Student: What is the starting design, and how does it sit on its target, a helix-turn-helix XRE domain protein from Desulfuromonadales?

Target: MKRPDAKEMKRLRQEFFNDIEEGRITLAEATRRMRKILGMNRREYAEKVLKIGFETLQAVETGKGNPTLKTLKIIGAPFGLEVGFVRKKGE

Starting nanobody: EVKLVESGGGLVQPGGSLRLSCAASGFTVRNKDMGWYRQTPGKQRDLVADIYSGNITGYGDSVKGRFTISRDNTKNTVYLQMNSLKPEDTAVYYCAREENRGRTIYYYWGQGTQVTVSS

In silico complex, binder last:
């Protein structure tokens, strides 16, 4: 998987944070997006960036399992994200 | 008041090394998006390297493998280690704090430091 250069990474990060702010992205989608912005496969990202098990990351990325708060904090940390509540929009 | 002061520039021969420093005041560099840019006369500022919240880094293709961005939170300082310097690296180097505001980035700039690579 090809790692983006700094300019492309900056653009991809801007798009990602905009989607986060607008509430258009699920936890699973956000987790996959963070990994893809760095151009890493799942094993590589789990082992080298997050320092968690491959299956732990897989469960979050596929929307399965019941991740702990600690795991969610680890997943958000490389992008400076925290765990919290968001207000639902619409009806 | 946000203030960024670059230092460490100078004249160096091709193949040499320099370390640029960006001392910050008015905010803490911890978990901020910071970057180094460079500019030659008559051209736009070019992104050299970024260090993001969470310490993920990105590099321009022309400097990848030769330059390293880092930060020292205890000294409130961001660094650019420049190795294997080439004449093409000659420019004024600027430190930046970057604030991502949706589709745009707001920048706080330092005054710049001159790097000259000449045989």
């Amino acid at each position: 998987m090809k790692r983006p250069d700094a300019k492309e990474m900056k653009r991809l990060r801007q798009e990602f944070f905009n989607d986060i702010e607008e509430g258009r992205i699920t936890l699973a989608e956000a987790t996959r997006r963070m990994r893809k912005i760095l151009g890493m496969n799942r094993r590589e990202y789990a082992e080298k960036v997050l320092k968690i098990g491959f299956e732990t990351l897989q469960a979050v990325e596929t929307g399965k399992g019941n991740p702990t708060l600690k795991t969610l904090k680890i997943i958000g940390a490389p992008f400076g994200l925290e765990v919290g509540f968001v207000r639902k929009k619409g009806e | 008041e946000v203030k960024l002061v670059e230092s460490g520039g100078g004249l160096v021969q091709p193949g040499g090394s320099l370390r640029l420093s960006c001392a910050a005041s008015g905010f803490t560099v911890r978990n901020k998006d910071m970057g180094w840019y460079r500019q030659t006369p008559g051209k736009q500022r070019d992104l050299v390297a970024d260090i993001y919240s969470g310490n993920i880094t990105g590099y321009g293709d022309s400097v990848k493998g030769r330059f390293t961005i880092s930060r020292d939170n205890t000294k409130n300082t961001v660094y650019l280690q420049m190795n294997s310097l080439k004449p093409e690296d000659t420019a004024v180097y600027y430190c930046a704090r970057e604030e991502n505001r949706g589709r745009t980035i707001y920048y706080y700039w330092g005054q710049g430091t001159q790097v000259t690579v000449s045989s």

Tutor: The structures and binding effects are computed, not measured, and may be mistaken. Numbering is sequential along each chain. The nanobody meets a mostly helical surface, where its Asp50 and Glu98 form salt bridges with target Lys10. In CDR3, Ile105 rests against target Lys10 and Gln14. In CDR2, Tyr52 covers target Met9 and Arg13, while Ile56 lies against target Leu38 and Pro78.

Student: What happens with Y59K and I105N together in the binder?

Tutor: Predicted binding is greatly reduced. Tyr59 in CDR2 had a backbone hydrogen bond with target Ala6, and Ile105 supplied nonpolar packing. The mutant cannot be placed reliably, so its contacts are unknown, and neither change can be blamed alone.

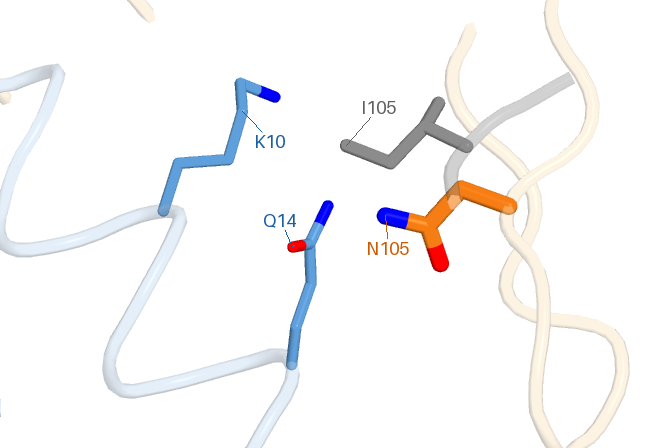
I105N, with the old side chain gray, the new one orange, and target Lys10 and Gln14 blue. These views use one predicted model apiece and draw its polar contacts as dashes; the discussion ignores those that don't recur across predictions.

Student: And E98Y with I105Q?

Tutor: This mutant is also predicted to bind far more weakly. It gives up an acid paired with target Lys10 and a hydrophobic neighbor of that lysine. Either loss could matter, and no dependable model of the complex emerges.

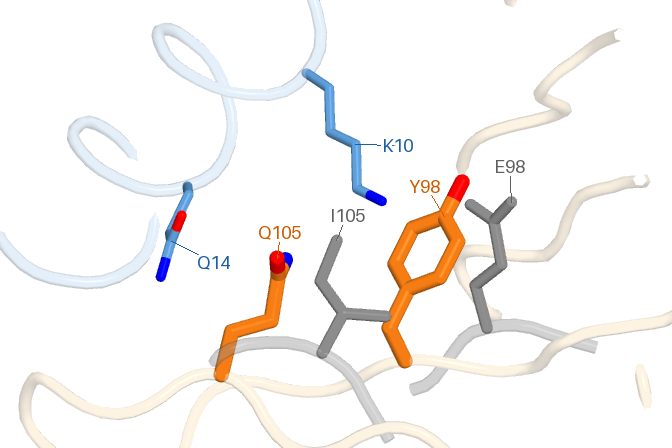
E98Y and I105Q beside target Lys10 and Gln14.

Student: What does S53E do in CDR2?

Tutor: It reduces predicted binding. Serine only grazes target Pro78 and Gly80, and glutamate adds just a faint touch on Ala77. A charge with no partner may be unwelcome there.

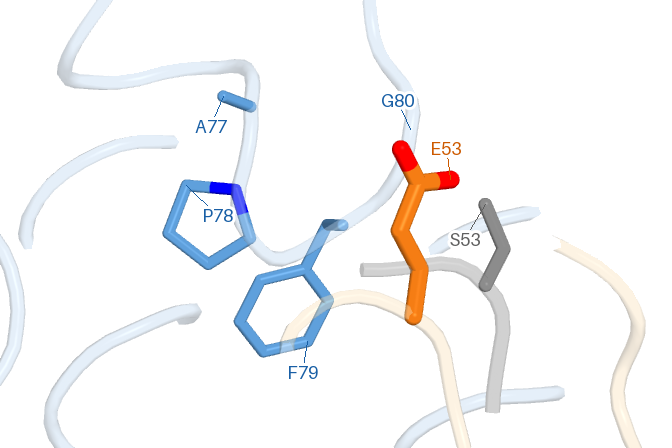
S53E near target Ala77, Pro78, Phe79 and Gly80.

Student: How about T57L, in the same loop?

Tutor: The mutant is predicted to bind more weakly. Thr57 had a backbone hydrogen bond to target Arg3, but the leucine version's placement is too uncertain to explain the loss.

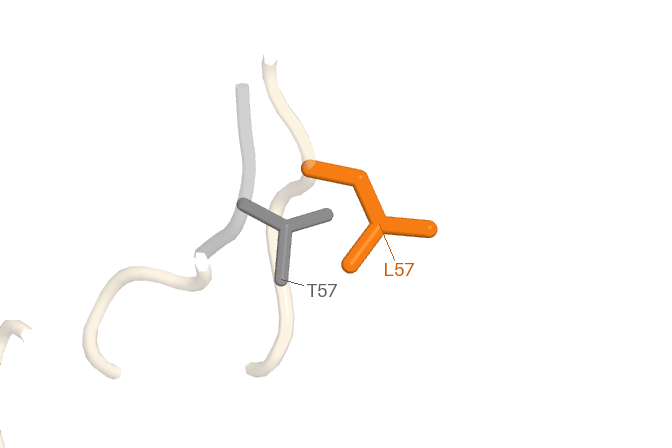
T57L, with no target residue close enough to draw.

Student: And G54F, also in CDR2?

Tutor: Predicted binding is improved, making this the best design so far. Glycine hardly reached target Ala77 and Pro78, whereas the phenyl ring lies against both, plausibly suiting their nonpolar surfaces. Binder Ser53 now settles against Pro78 too. In the framework, Tyr37 gains a hydrogen bond to target Lys10, and Leu47 packs against that lysine.

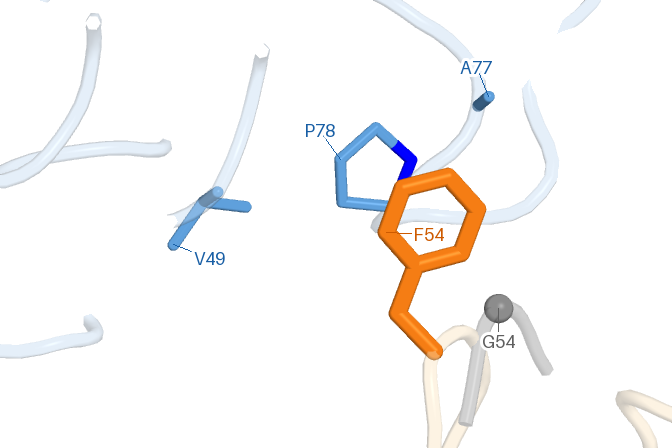
G54F with target Val49, Ala77 and Pro78.

Student: With G54F carried forward, what does I105L do?

Tutor: It sharply reduces predicted binding. Leucine keeps contact with target Lys10 but loses Gln14, as do binder Asn100 and Gly102. Binder Arg103 also comes near the like charge of target Arg24. Leucine is similarly hydrophobic, so isoleucine's shape probably helps seat CDR3.

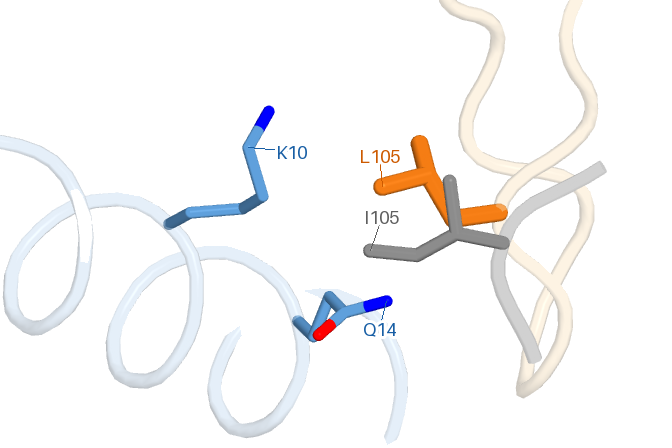
I105L beside target Lys10 and Gln14.

Student: What about T57D?

Tutor: That mutant is predicted to bind much more weakly. The backbone bond to target Arg3 survives, but binder Tyr37 loses its bond to target Lys10. The local contacts don't explain so large a drop.

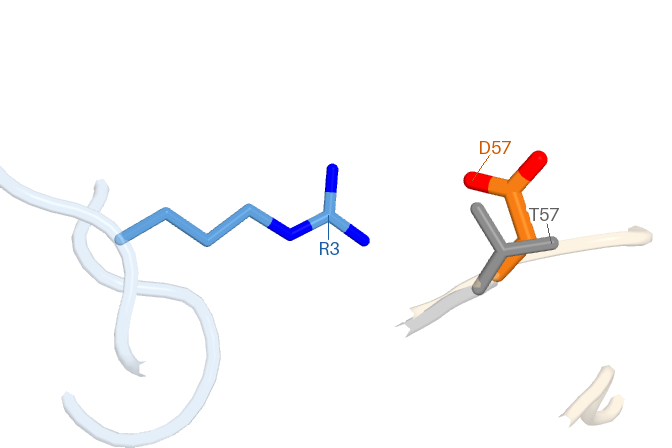
T57D next to target Arg3.

Student: What comes of combining S53P and N100F?

Tutor: The pair is predicted to bind more tightly, and both changes join the best design so far. Proline keeps serine's contact with target Pro78. In CDR3, Asn100 lay against target Gln14 and Phe17, and phenylalanine extends that to Lys10 and Arg13. Binder Phe54 now reaches target Val49, while binder Gly102 moves its backbone bond from target Gln14 to Glu21. Broader packing may help, as may a stiffer CDR2, but their effects can't be separated.

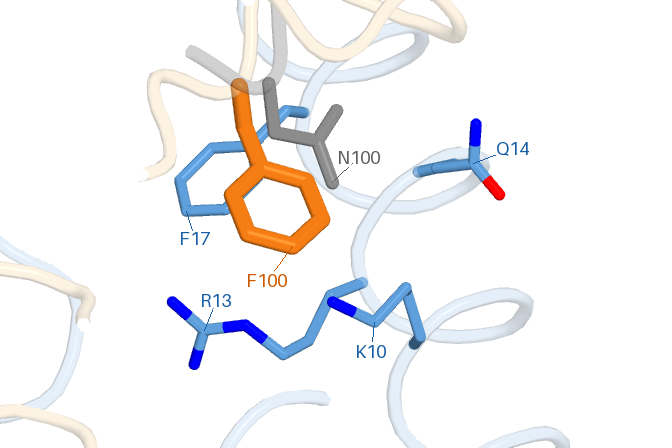
N100F among target Lys10, Arg13, Gln14 and Phe17.

Student: How does T57V fare on that design?

Tutor: Predicted binding is essentially unchanged, so threonine stays. Here either residue merely brushes target Met9. Given the earlier leucine and aspartate results, this position may prefer a small, beta-branched side chain.

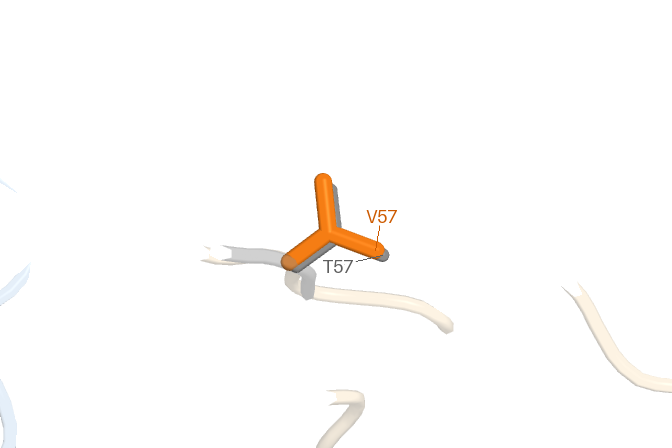
T57V, with no target residue within drawing range.

Student: And G102D in CDR3?

Tutor: Predicted binding is reduced by a wide margin. Glycine's backbone bond to target Glu21 disappears, and aspartate finds no lasting partner. Binder Phe100 also slips off target Lys10 and Arg13. Repulsion from Glu21 or lost backbone flexibility could be responsible.

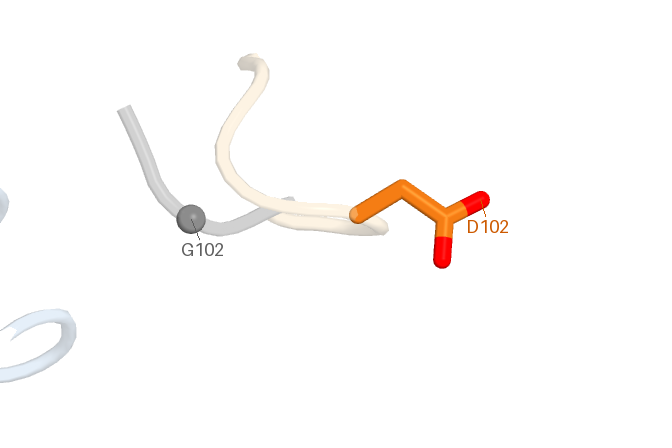
G102D, with the old binder laid onto the new pose and no target residue near enough to draw.

Student: What about F54Y?

Tutor: It leaves predicted binding about the same, and phenylalanine is retained. Both rings cover target Val49, Ala77 and Pro78, so the hydroxyl seems to add little.

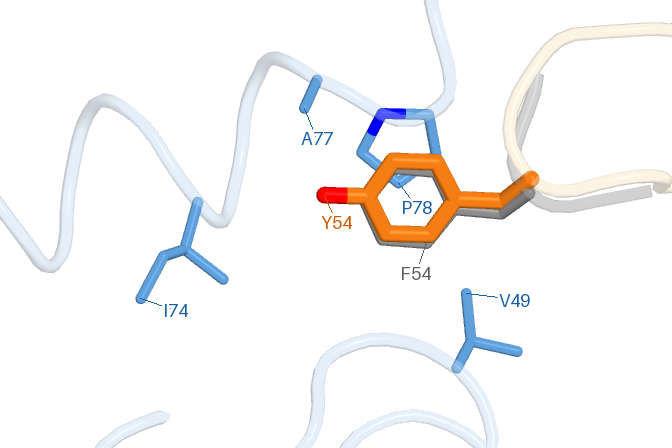
F54Y with target Val49, Ile74, Ala77 and Pro78.

Student: And F54A together with R103K?

Tutor: This combination is predicted to bind more weakly. Alanine keeps only target Pro78 from the ring's patch. In CDR3, lysine preserves the backbone bond to target Gln14 and contact with Asn18, but loses arginine's packing against Gln14 and Glu15 and its salt bridge to Glu15. Either change could account for the decline.

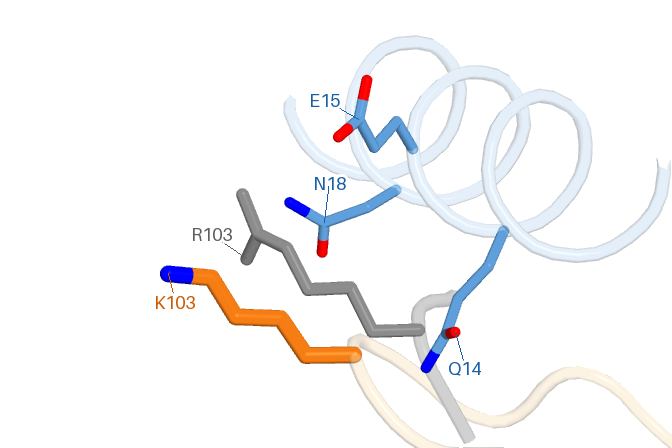
R103K near target Gln14, Glu15 and Asn18.

Student: What do D50Q and F54P do together?

Tutor: Predicted binding is roughly unchanged, and neither is kept. In CDR2, glutamine trades the salt bridge with target Lys10 for hydrogen bonds to that lysine and the backbone of target Ala6. Proline holds target Val49 but releases Ala77 and Pro78. Gains may be offsetting losses.

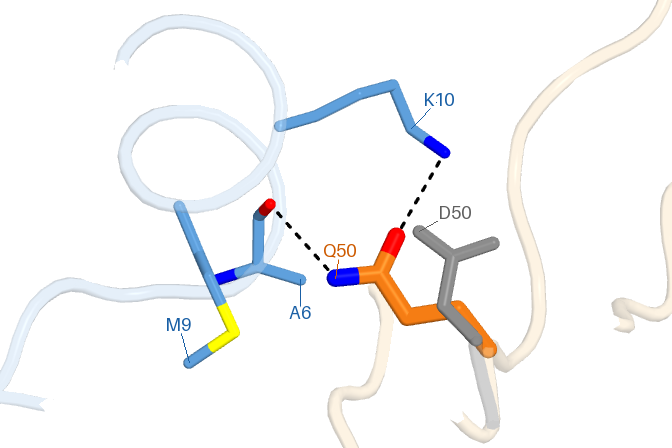
D50Q beside target Ala6, Met9 and Lys10.

Student: How about R101G in CDR3?

Tutor: Predicted binding is reduced. Both residues scarcely meet target Glu21, but binder Arg103 loses its packing and salt bridge with target Glu15. That suggests an indirect effect through loop shape.

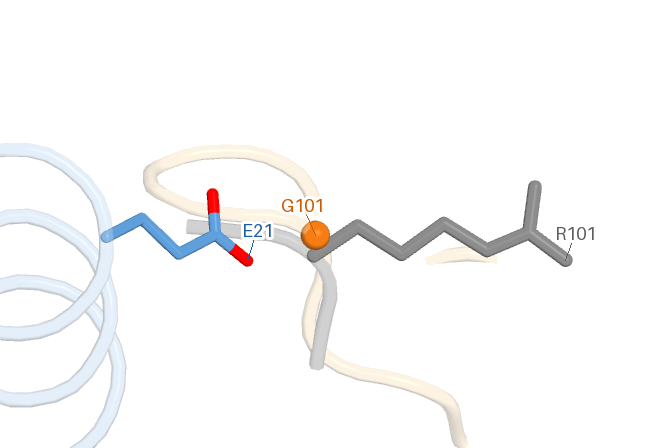
R101G near target Glu21.

Student: And G58A in CDR2?

Tutor: The mutant is predicted to bind more tightly and becomes the best design so far. Glycine only skimmed target Ala6, while alanine nestles against Ala6 and Met9. Its methyl group probably fills a small nonpolar gap.

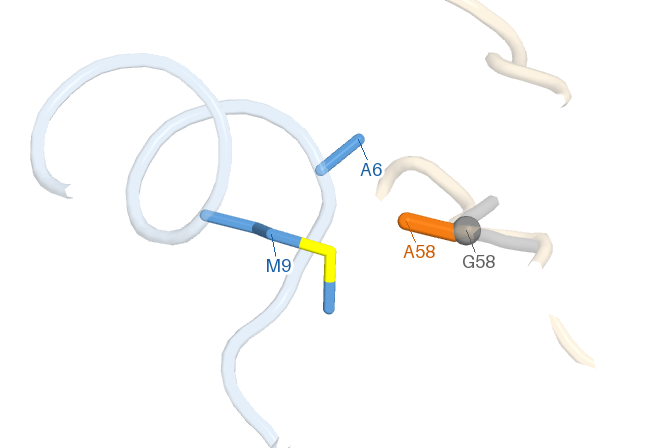
G58A with target Ala6 and Met9.

Student: Keeping G58A, what about G102S with Y107V?

Tutor: Together they reduce predicted binding. Serine loses glycine's backbone bond to target Glu21. Further along CDR3, Tyr107 lightly touched target Lys10, and valine makes no stable contact. Binder Tyr37 and Phe100 also let go of that lysine. This fits a preference for glycine at 102, though Y107V may contribute.

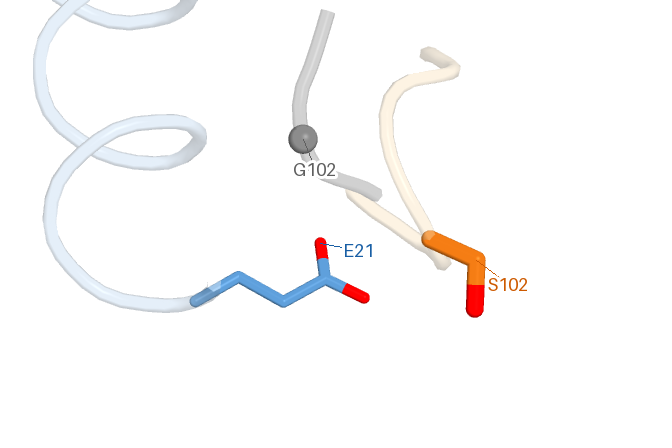
G102S near target Glu21, with the old binder laid onto the new pose.

Student: What does T104Q do?

Tutor: It is predicted to bind more weakly. Old and new residues at this CDR3 position both just graze target Gln14, so the contacts offer no explanation.

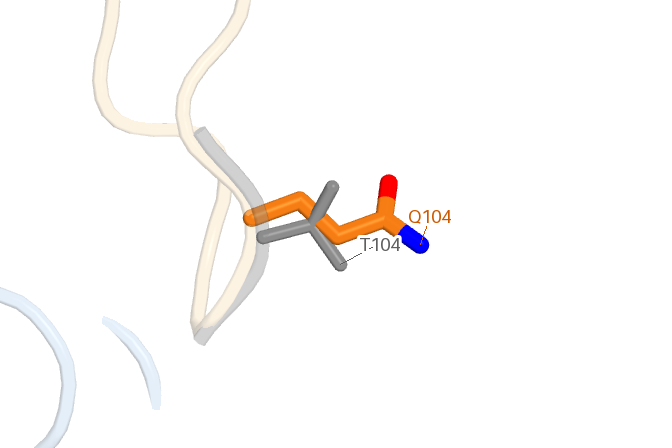
T104Q, with no target residue close enough to show.

Student: And I105L on the current design?

Tutor: Predicted binding is again reduced, though less severely. Leucine once more keeps target Lys10 and loses Gln14. Binder Tyr37 and Phe100 disengage from Lys10, and binder Gly102 from target Glu21, which again suggests that isoleucine supports the surrounding interface.

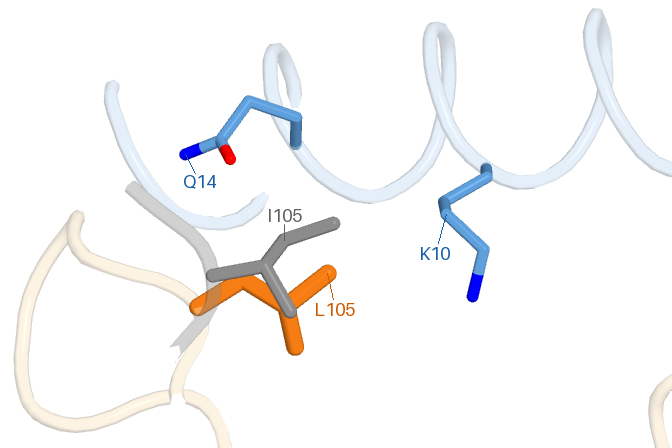
I105L with target Lys10 and Gln14.

Student: Which design comes out best overall?

Tutor: The one carrying S53P, G54F, G58A and N100F. It is predicted to bind far more tightly than the start, with a confidently modelled interface.

Final design: EVKLVESGGGLVQPGGSLRLSCAASGFTVRNKDMGWYRQTPGKQRDLVADIYPFNITAYGDSVKGRFTISRDNTKNTVYLQMNSLKPEDTAVYYCAREEFRGRTIYYYWGQGTQVTVSS

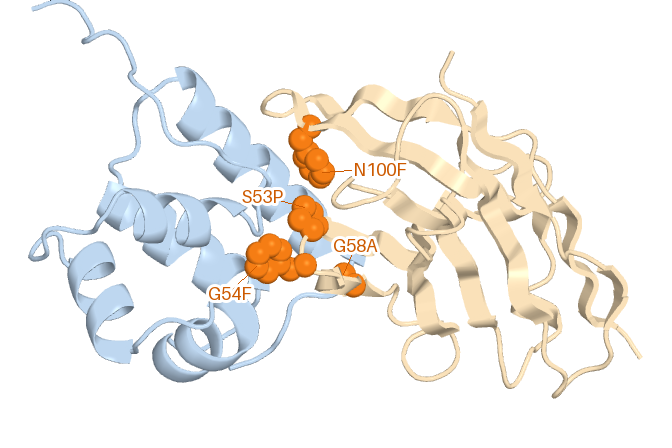
The whole final complex, target pale blue and binder pale orange, with side chains that differ from the start as orange spheres.

Student: So what does this target want from a binder?

Tutor: The predictions favor surrounding target Lys10 with polar partners for its charge, here binder Tyr37, Asp50 and Glu98, and nonpolar packing from Leu47, Phe100 and Ile105. Binder Asp33 and Arg103 supply opposite charges for target Arg13 and Glu15.

In CDR2, they favor an aromatic ring at 54 against target Ala77 and Pro78, and alanine at 58 against target Ala6 and Met9. Binder Pro53 and Phe100 are supported as a pair. In CDR3, they favor keeping Arg101, Gly102, Thr104 and especially Ile105, where even leucine fares worse. They argue against acids at binder positions 53, 57 and 102, and for keeping 57 small and beta-branched.